# Designing a nanobody against UPF0102 protein A2390_00830

The target is UPF0102 protein A2390_00830 from Candidatus Liptonbacteria.

Target sequence: MAFHLKIGKLGEELACGYLKESGYKLVERNWGKKFGEIDIIAINTSKILVFVEVKTIKVYAKSFGDNSANLLISPEDNLTKAKLIKLKKICEFYANLHPELVKDAGWRIDLVAVVVNEKKVKVRHYKNIGI

Starting nanobody, numbered sequentially along the chain: QVQLVESGGGLAKPGGSLRLSCVATGTDGGVNVMGWYRQAPGKDRELVAEIYRSGFMNYADSVKGRFTISRDDAKNAVYLQMSDLKSEDTAVYYCNIIIFRLRGLIYNISDYWGQGTRVTVSS

Predicted complex (target, then binder):
């Protein structure tokens, strides 16, 4: 029954749930300009402004074991250099528009991967991927 | 204890309309996916329509253009507006909700079903 779900359509919602449970305060979602879009904008428990890119990743158990799924989830495998450059530009644009949110704590870019195999949905959080 | 209360079924003529409603209680939070399935006599239960919290909607090909799904998250309700009804739409219609609950880094998936509301389309 649940296997027919379009998990890719749920990825951002599940990432938001994870961030809230982790103590993040959500500021905005799907914020964009012509040159890019930011999936989630949040403030962590240390008051750092965090821009979150969300990826939904399906791992087919017949092709890969659970250990192989862990090896396939890295920032380099989920974000091209070109995508990261575009993401940095739009995040910097937002940060310049909102100095009250940046203050002394600064800002960073994170990746949240929502990883789906046959029977599990796992969340992986990669902090500070722009550096 | 999650409970689903369906309403709006009944008898319709071909070309007619019905609106199904389903209200969920006891969910302790948001519902990720809400939807309607149907089971005709002698057939397997099949998806009719589902709606994601984001607003994304998925319809069975047999009902596209005739049925419209919607949700009201304040009421935890899902609706199915059925128009241009055909005899092939005769079935018991079941409300379904799906909730993802995070525990650590793993989401547990729970699904819940209504008891069904009968829709009969007869000439």
């Amino acid at each position: 029954m649940a296997f027919h779900l379009k998990i890719g359509k749920l990825g951002e919602e599940l990432a938001c749930g994870y961030l809230k449970e982790s103590g993040y305060k959500l500021v905005e979602r799907n914020w964009g300009k012509k040159f890019g879009e930011i999936d989630i904008i949040a403030i962590n428990t240390s008051k750092i402004l965090v821009f979150v890119e969300v990826k939904t990743i399906k791992v087919y158990a017949k092709s890969f074991g659970d250990n192989s799924a862990n090896l396939l989830i890295s920032p380099e495998d989920n974000l091209t250099k070109a995508k990261l450059i575009k993401l940095k530009k739009i995040c910097e644009f937002y940060a310049n528009l909102h100095p009250e949110l940046v203050k002394d704590a600064g800002w960073r870019i994170d990746l949240v991967a929502v990883v789906v195999n046959e029977k599990k949905v796992k969340v992986r959080h990669y902090k500070n991927i722009g550096i | 204890q999650v409970q689903l209360v369906e309403s709006g079924g009944g008898l319709a003529k071909p070309g007619g309309s019905l609106r199904l409603s389903c209200v969920a209680t006891g969910t302790d939070g948001g519902v990720n996916v809400m939807g309607w399935y149907r089971q005709a006599p002698g057939k397997d239960r099949e998806l009719v329509a589902e709606i994601y919290r984001s607003g994304f909607m998925n319809y069975a090909d047999s009902v596209k253009g005739r049925f419209t799904i919607s949700r009201d998250d304040a009421k935890n309700a899902v609706y199915l507006q059925m128009s241009d009804l055909k005899s092939e739409d005769t079935a018991v219609y079941y409300c379904n909700i799906i909730i993802f609950r995070l525990r650590g880094l793993i989401y547990n998936i729970s699904d819940y079903w209504g008891q069904g509301t009968r829709v009969t389309v007869s000439s």

Every structure and every effect on binding described here comes from computation, not experiment.

## The CDR3 strand and hydrophobic contacts

Q: How is predicted binding affected by I106T?

A: It isn't, really. In CDR3, isoleucine only grazes target V121 and K122, while the smaller, polar threonine rests against target K120. The new contact brings no clear gain, so the starting design remains the running best.

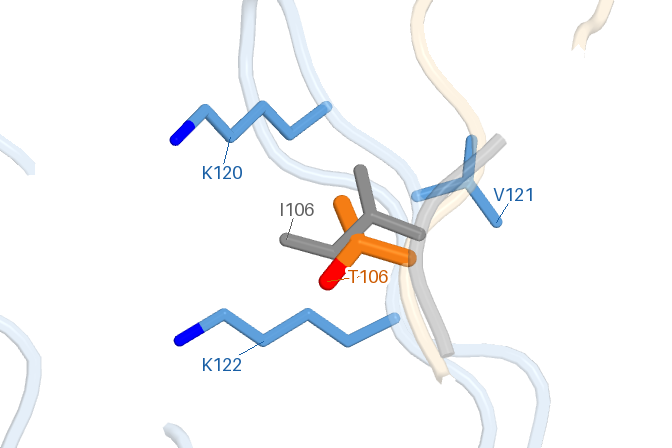
I106T beside target K120, V121 and K122, with the old side chain gray, the new one orange and target residues blue. In every panel, a dashed line is a polar contact in that particular model; the text counts only contacts that most of the models share.

Q: Give a verdict on V33L with L102S and D111Y: tighter, looser or the same binding?

A: Much looser, by prediction. In the running best, V33 in CDR1 meets target L5 and L10, while in CDR3, L102 lies against target Y18 and E21 and D111 skims target M1. The variant cannot be placed reliably. Crowding at 33 or lost hydrophobic surface at 102 could be responsible.

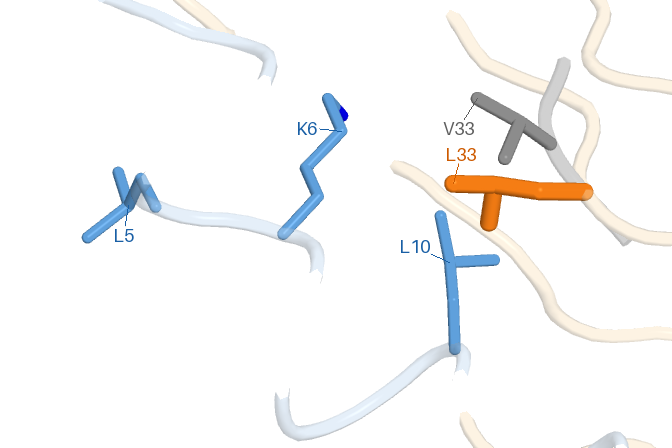
V33L with target L5, K6 and L10.

## CDR2 near target E13

Q: Can the S54G variant out-bind the running best?

A: Yes, it is predicted to. Serine brushes target K9, whereas glycine brushes target E13. Such faint contacts do not explain the gain, though glycine may let the loop turn more easily. S54G is carried forward.

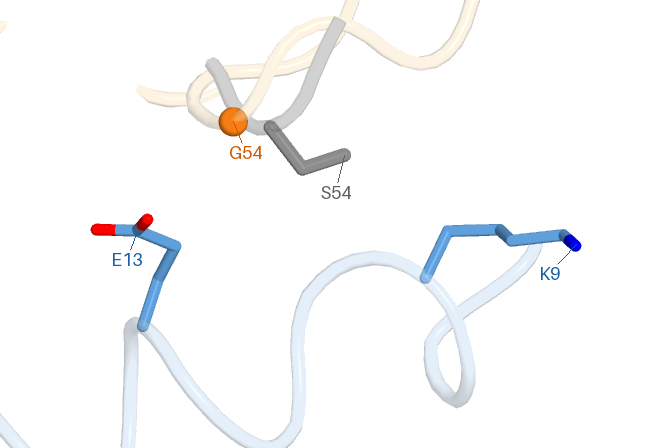
S54G with target K9 and E13.

Q: I need a binder at least as good as the running best. Does R53D clear that bar?

A: No, its predicted binding falls far short. Arginine lightly touches target K9, L10 and E13, while aspartate brings a negative charge close to that glutamate. Repulsion may be why the pose shifts. Binder Y52 and F56 lose their hold on target K6, and new contacts, including a salt bridge from binder E50 to that lysine, do not appear to compensate.

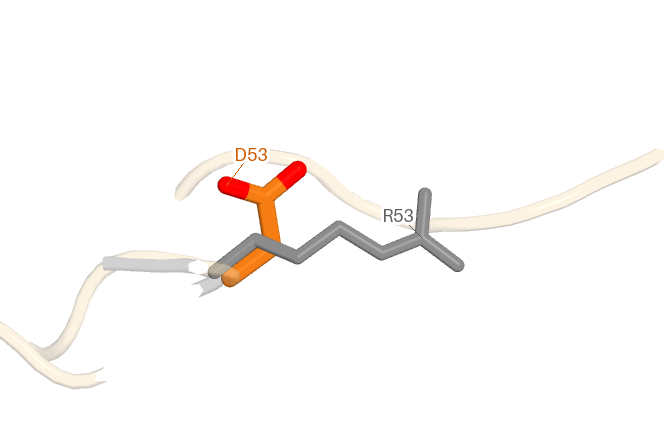
R53D, with the old binder laid onto the new pose and no target residue near enough to draw.

## Aromatic and leucine contacts in CDR2 and CDR3

Q: What happens to binding in the variant with N32S, F56L and Y107W?

A: It is predicted to drop sharply, and no dependable complex emerges. Beforehand, N32 in CDR1 grazes target L10 and L14, and F56 lies against target K6 and K9. Binder Y107 sits among target L14, V121 and V123 and hydrogen-bonds to the backbone of target L14 and Y18. Tryptophan is bulkier and has no hydroxyl, making it a suspect, but the changes cannot be separated.

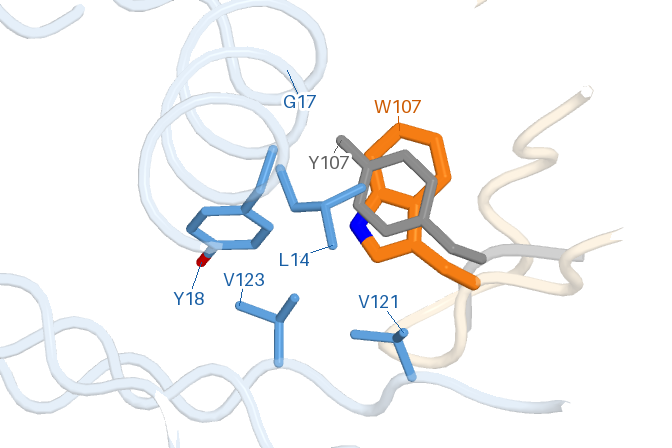
Y107W with target L14, G17, Y18, V121 and V123.

Q: Would the variant with Y52D and F56I bind less well than the running best?

A: Yes, far less well in the prediction. Binder Y52 lies across target K6, K9 and L10 and hydrogen-bonds to the backbone of K6, while F56 covers the same lysines. The variant has no trustworthy placement. Flat rings probably suit the lysines' hydrocarbon stems better than a short acid and a branched side chain do.

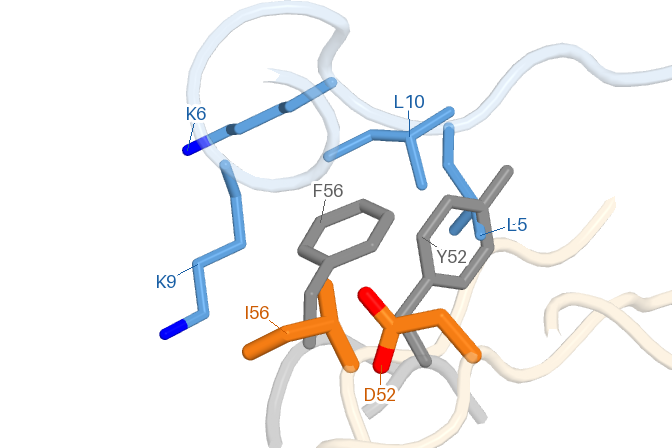
Y52D and F56I with target L5, K6, K9 and L10.

Q: How is predicted binding affected by L102M with L105V?

A: Negatively. Methionine at 102 keeps leucine's contacts with target Y18 and E21. The shorter valine at 105 keeps the backbone hydrogen bond with target V123 but trades target Y18 for K122. Binder I109 even gains a backbone hydrogen bond with target K119, so the contacts do not clearly explain the decline.

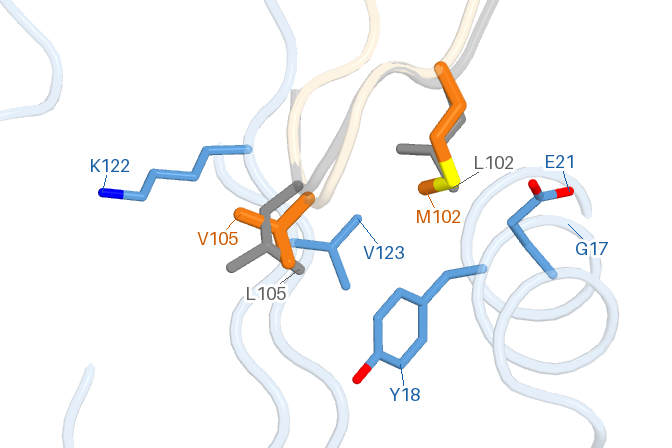
L105V and L102M with target G17, Y18, E21, K122 and V123.

Q: Give a verdict on F56S with L102M and Y107H: tighter, looser or the same?

A: Far looser, as modelled, with no credible bound position. Serine removes the ring that covers target K6 and K9, and methionine replaces the leucine beside target Y18 and E21. Histidine may be too short to reach the target backbone as Y107 does. Any of these could contribute.

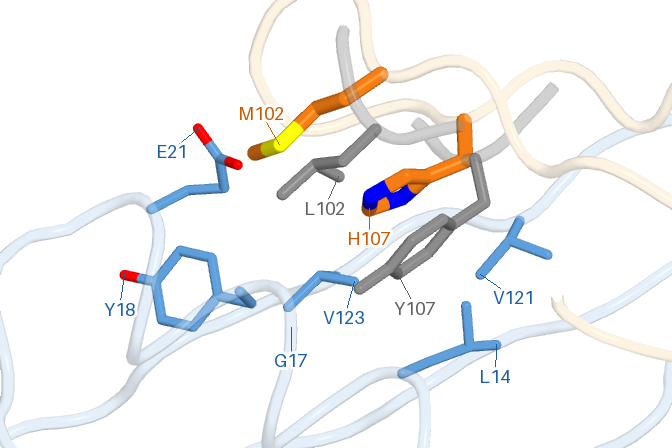
Y107H and L102M with target L14, G17, Y18, E21, V121 and V123.

## The edges of the interface

Q: Can the variant with N108Y and I109P out-bind the running best?

A: Yes, it is expected to. In CDR3, N108 has no steady partner and I109 only skims target A2 and V121. Now Y108 lies against target K120, and P109 against target M1 and K119. The tyrosine ring may cover the lysine stem while proline stiffens the loop, though their shares of the gain are unknown. Both are carried forward.

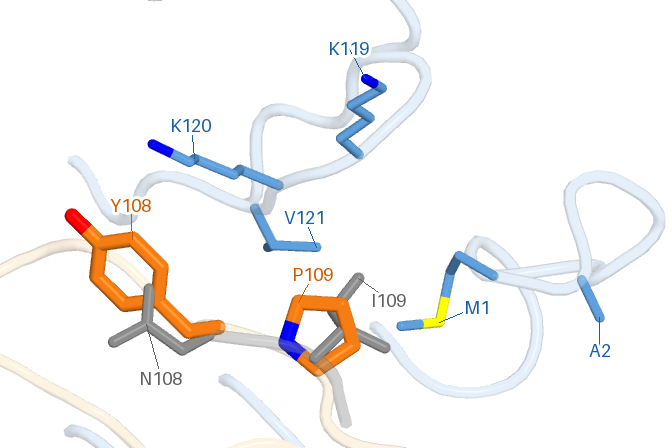
I109P and N108Y with target M1, A2, K119, K120 and V121.

Q: I need to at least match the running best. Does G29R clear that bar?

A: Yes, it roughly matches it in predicted binding. Glycine in CDR1 makes no lasting contact, whereas arginine forms a salt bridge with target E21. The cost of ordering and desolvating a long, charged side chain may cancel the benefit. The running best is unchanged.

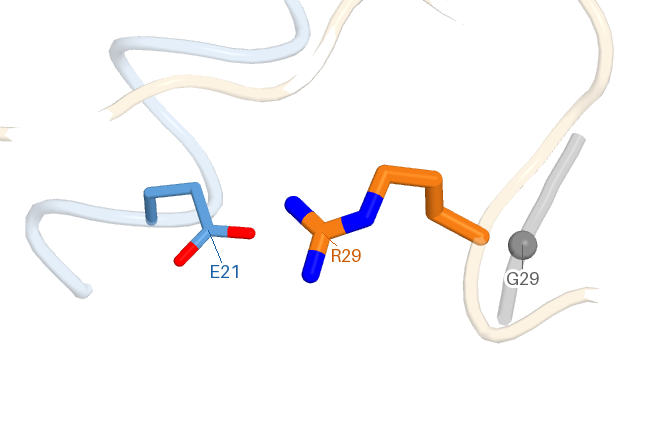
G29R with target E21.

Q: What happens to binding in the D111E variant?

A: It is expected to stay put. Aspartate has no steady partner here, and the longer glutamate reaches from CDR3 to target M1. Touching the end of the target chain seems to add little, and the change is not kept.

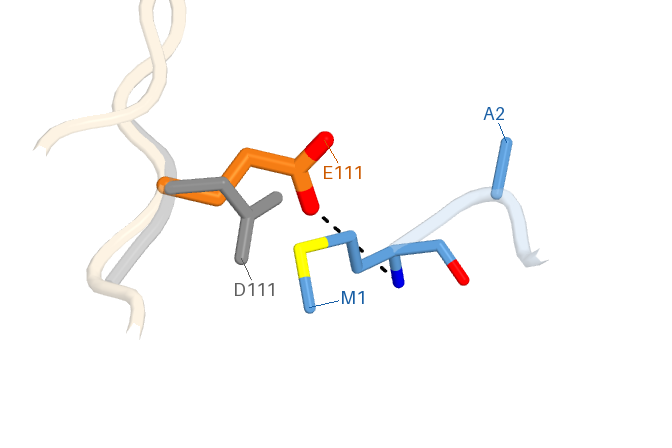
D111E with target M1 and A2.

## Along the target's helix and strand

Q: Would the variant with L102K, Y107F and P109L bind less well than the running best?

A: Yes, predicted binding is far weaker, and the binder's placement becomes uncertain. Lysine puts a charge where leucine meets target Y18 and E21. Phenylalanine lacks the hydroxyl that bonds to the backbone of target L14 and Y18, and leucine replaces the rigid proline beside target M1 and K119. Each is a plausible cost, but none is isolated.

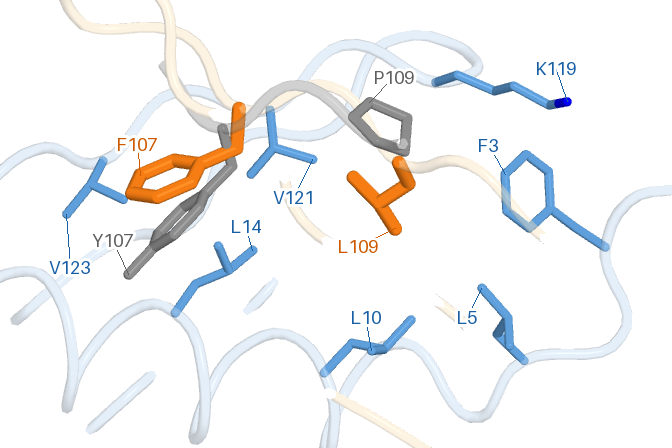
Y107F and P109L with target F3, L5, L10, L14, K119, V121 and V123.

Q: How is predicted binding affected by R53K with L105H?

A: Hardly at all. Lysine keeps arginine's positive charge and its contact with target E13. Histidine gives up leucine's contact with target Y18 but retains the backbone hydrogen bond with target V123, suggesting some freedom in the side chain at 105. Neither change is kept.

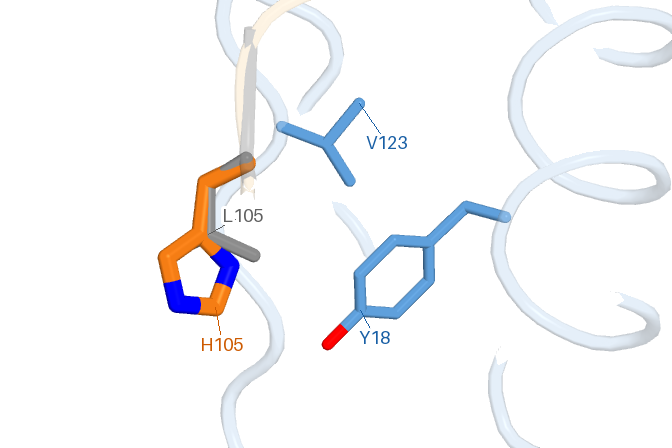
L105H with target Y18 and V123.

Q: Give a verdict on G29R with R53D and I106T: tighter, looser or the same?

A: Tighter, by prediction. Binder R29 adds a salt bridge with target E21, T106 firms up a faint contact with target K120, and D53 only grazes target E13, where arginine rested. Binder V31 now meets target E13 and L14, and the backbone of G54 hydrogen-bonds to that glutamate, although some packing is lost, including binder Y107 against target V121.

Singly, G29R and I106T are about neutral, and R53D is very costly in an earlier design. Together they may seat the loops so that aspartate avoids repulsion from target E13. All three are carried forward.

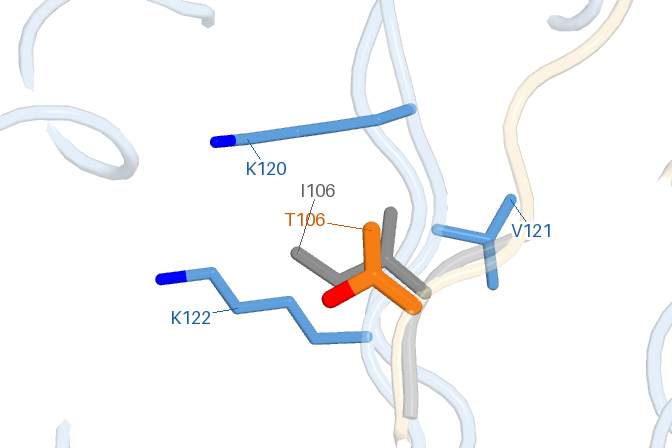
I106T with target K120, V121 and K122.

## The target's N-terminus and adjoining helix

Q: Can the variant with P109F, S110T and D111E out-bind the running best?

A: No, it is predicted to fall far short. Phenylalanine meets target A2 in place of proline's partners, target M1 and K119. Position 110 still has no steady contact, and glutamate at 111 touches target M1 more lightly than aspartate now does. Elsewhere, binder V31 loses target E13 and L14, and D53 moves close to that glutamate, so part of the cost may be indirect.

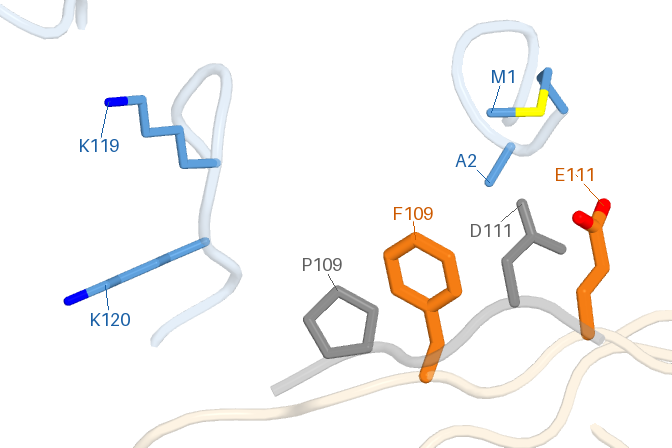
P109F and D111E with target M1, A2, K119 and K120.

Q: I need a binder no worse than the running best. Does Y107H with D111G clear that bar?

A: No, computed binding is far poorer, and no reliable arrangement is found. Histidine replaces the tyrosine that lies against target L14 and V123 and bonds to the helix backbone. Glycine removes the side chain touching target M1. The result fits an important role for Y107, although D111G may share the blame.

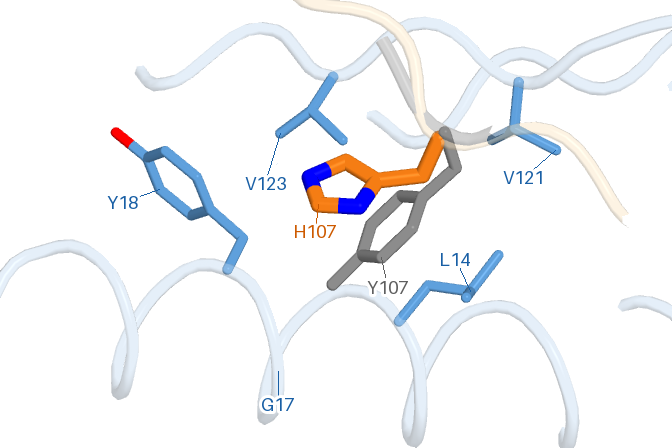
Y107H with target L14, G17, Y18, V121 and V123, with the variant laid onto the earlier design's pose.

Q: What happens to binding with F56W and D111L?

A: It is predicted to go down steeply. Tryptophan keeps phenylalanine's partners, target K6 and K9, and leucine keeps aspartate's, target M1. However, binder V31 loses its packing, G54 loses its hydrogen bond to target E13, and D53 approaches that like charge. The new side chains may nudge the binder into a less favorable seat.

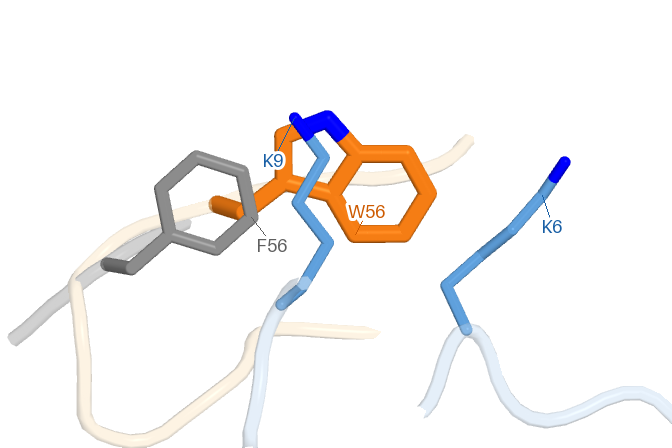
F56W with target K6 and K9.

Q: Would the V31H variant bind less well than the running best?

A: Yes, less well as modelled. In CDR1, valine fits against target E13 and L14, while histidine meets target L14 and G17. A compact hydrophobic side chain may suit this helix surface better than a larger polar ring. The change is not kept.

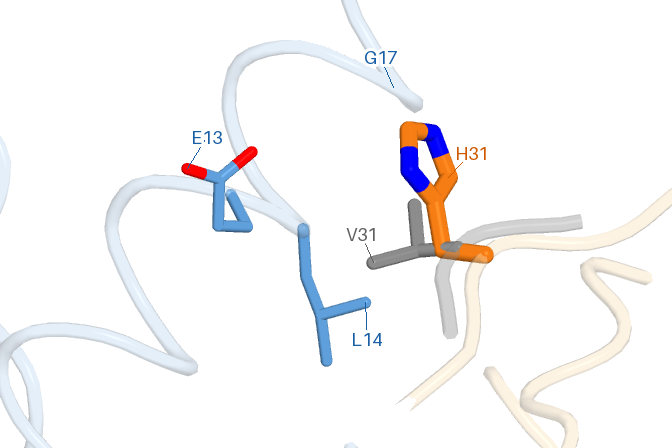
V31H with target E13, L14 and G17.

## The whole interface

The best design overall carries G29R, R53D, S54G, I106T, N108Y and I109P. It is predicted to bind far better than the start, and its interface is modelled with confidence.

Final sequence: QVQLVESGGGLAKPGGSLRLSCVATGTDRGVNVMGWYRQAPGKDRELVAEIYDGGFMNYADSVKGRFTISRDDAKNAVYLQMSDLKSEDTAVYYCNIIIFRLRGLTYYPSDYWGQGTRVTVSS

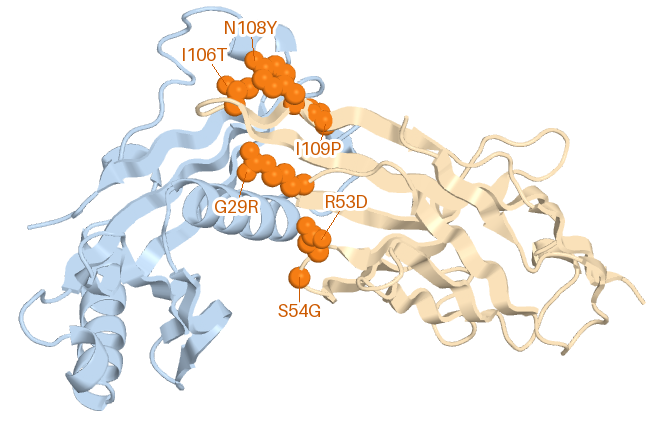
The final complex, with the target pale blue, the binder pale orange and side chains that differ from the start as orange spheres.

The predictions favor a binder with an aromatic, hydrophobic core. Binder Y52 and F56 together cover target K6, K9 and L10. F100, never varied, spans target A2, L5, L10, L14 and V121, and L102 meets target Y18 and E21. Y107 links the target's helix and strand, while the backbones of L105 and Y107 pair with target V123 and V121.

Around that core, they favor compact valine at 31, glycine at 54, and Y108 with P109 against target K120, K119 and M1. Binder R29, D53 and T106 help as a set, with no gain from any one alone.

They argue against replacing Y52, F56, L102, Y107 or P109, although that evidence comes entirely from combined changes. They also disfavor arrangements that press an acid at binder position 53 close to target E13.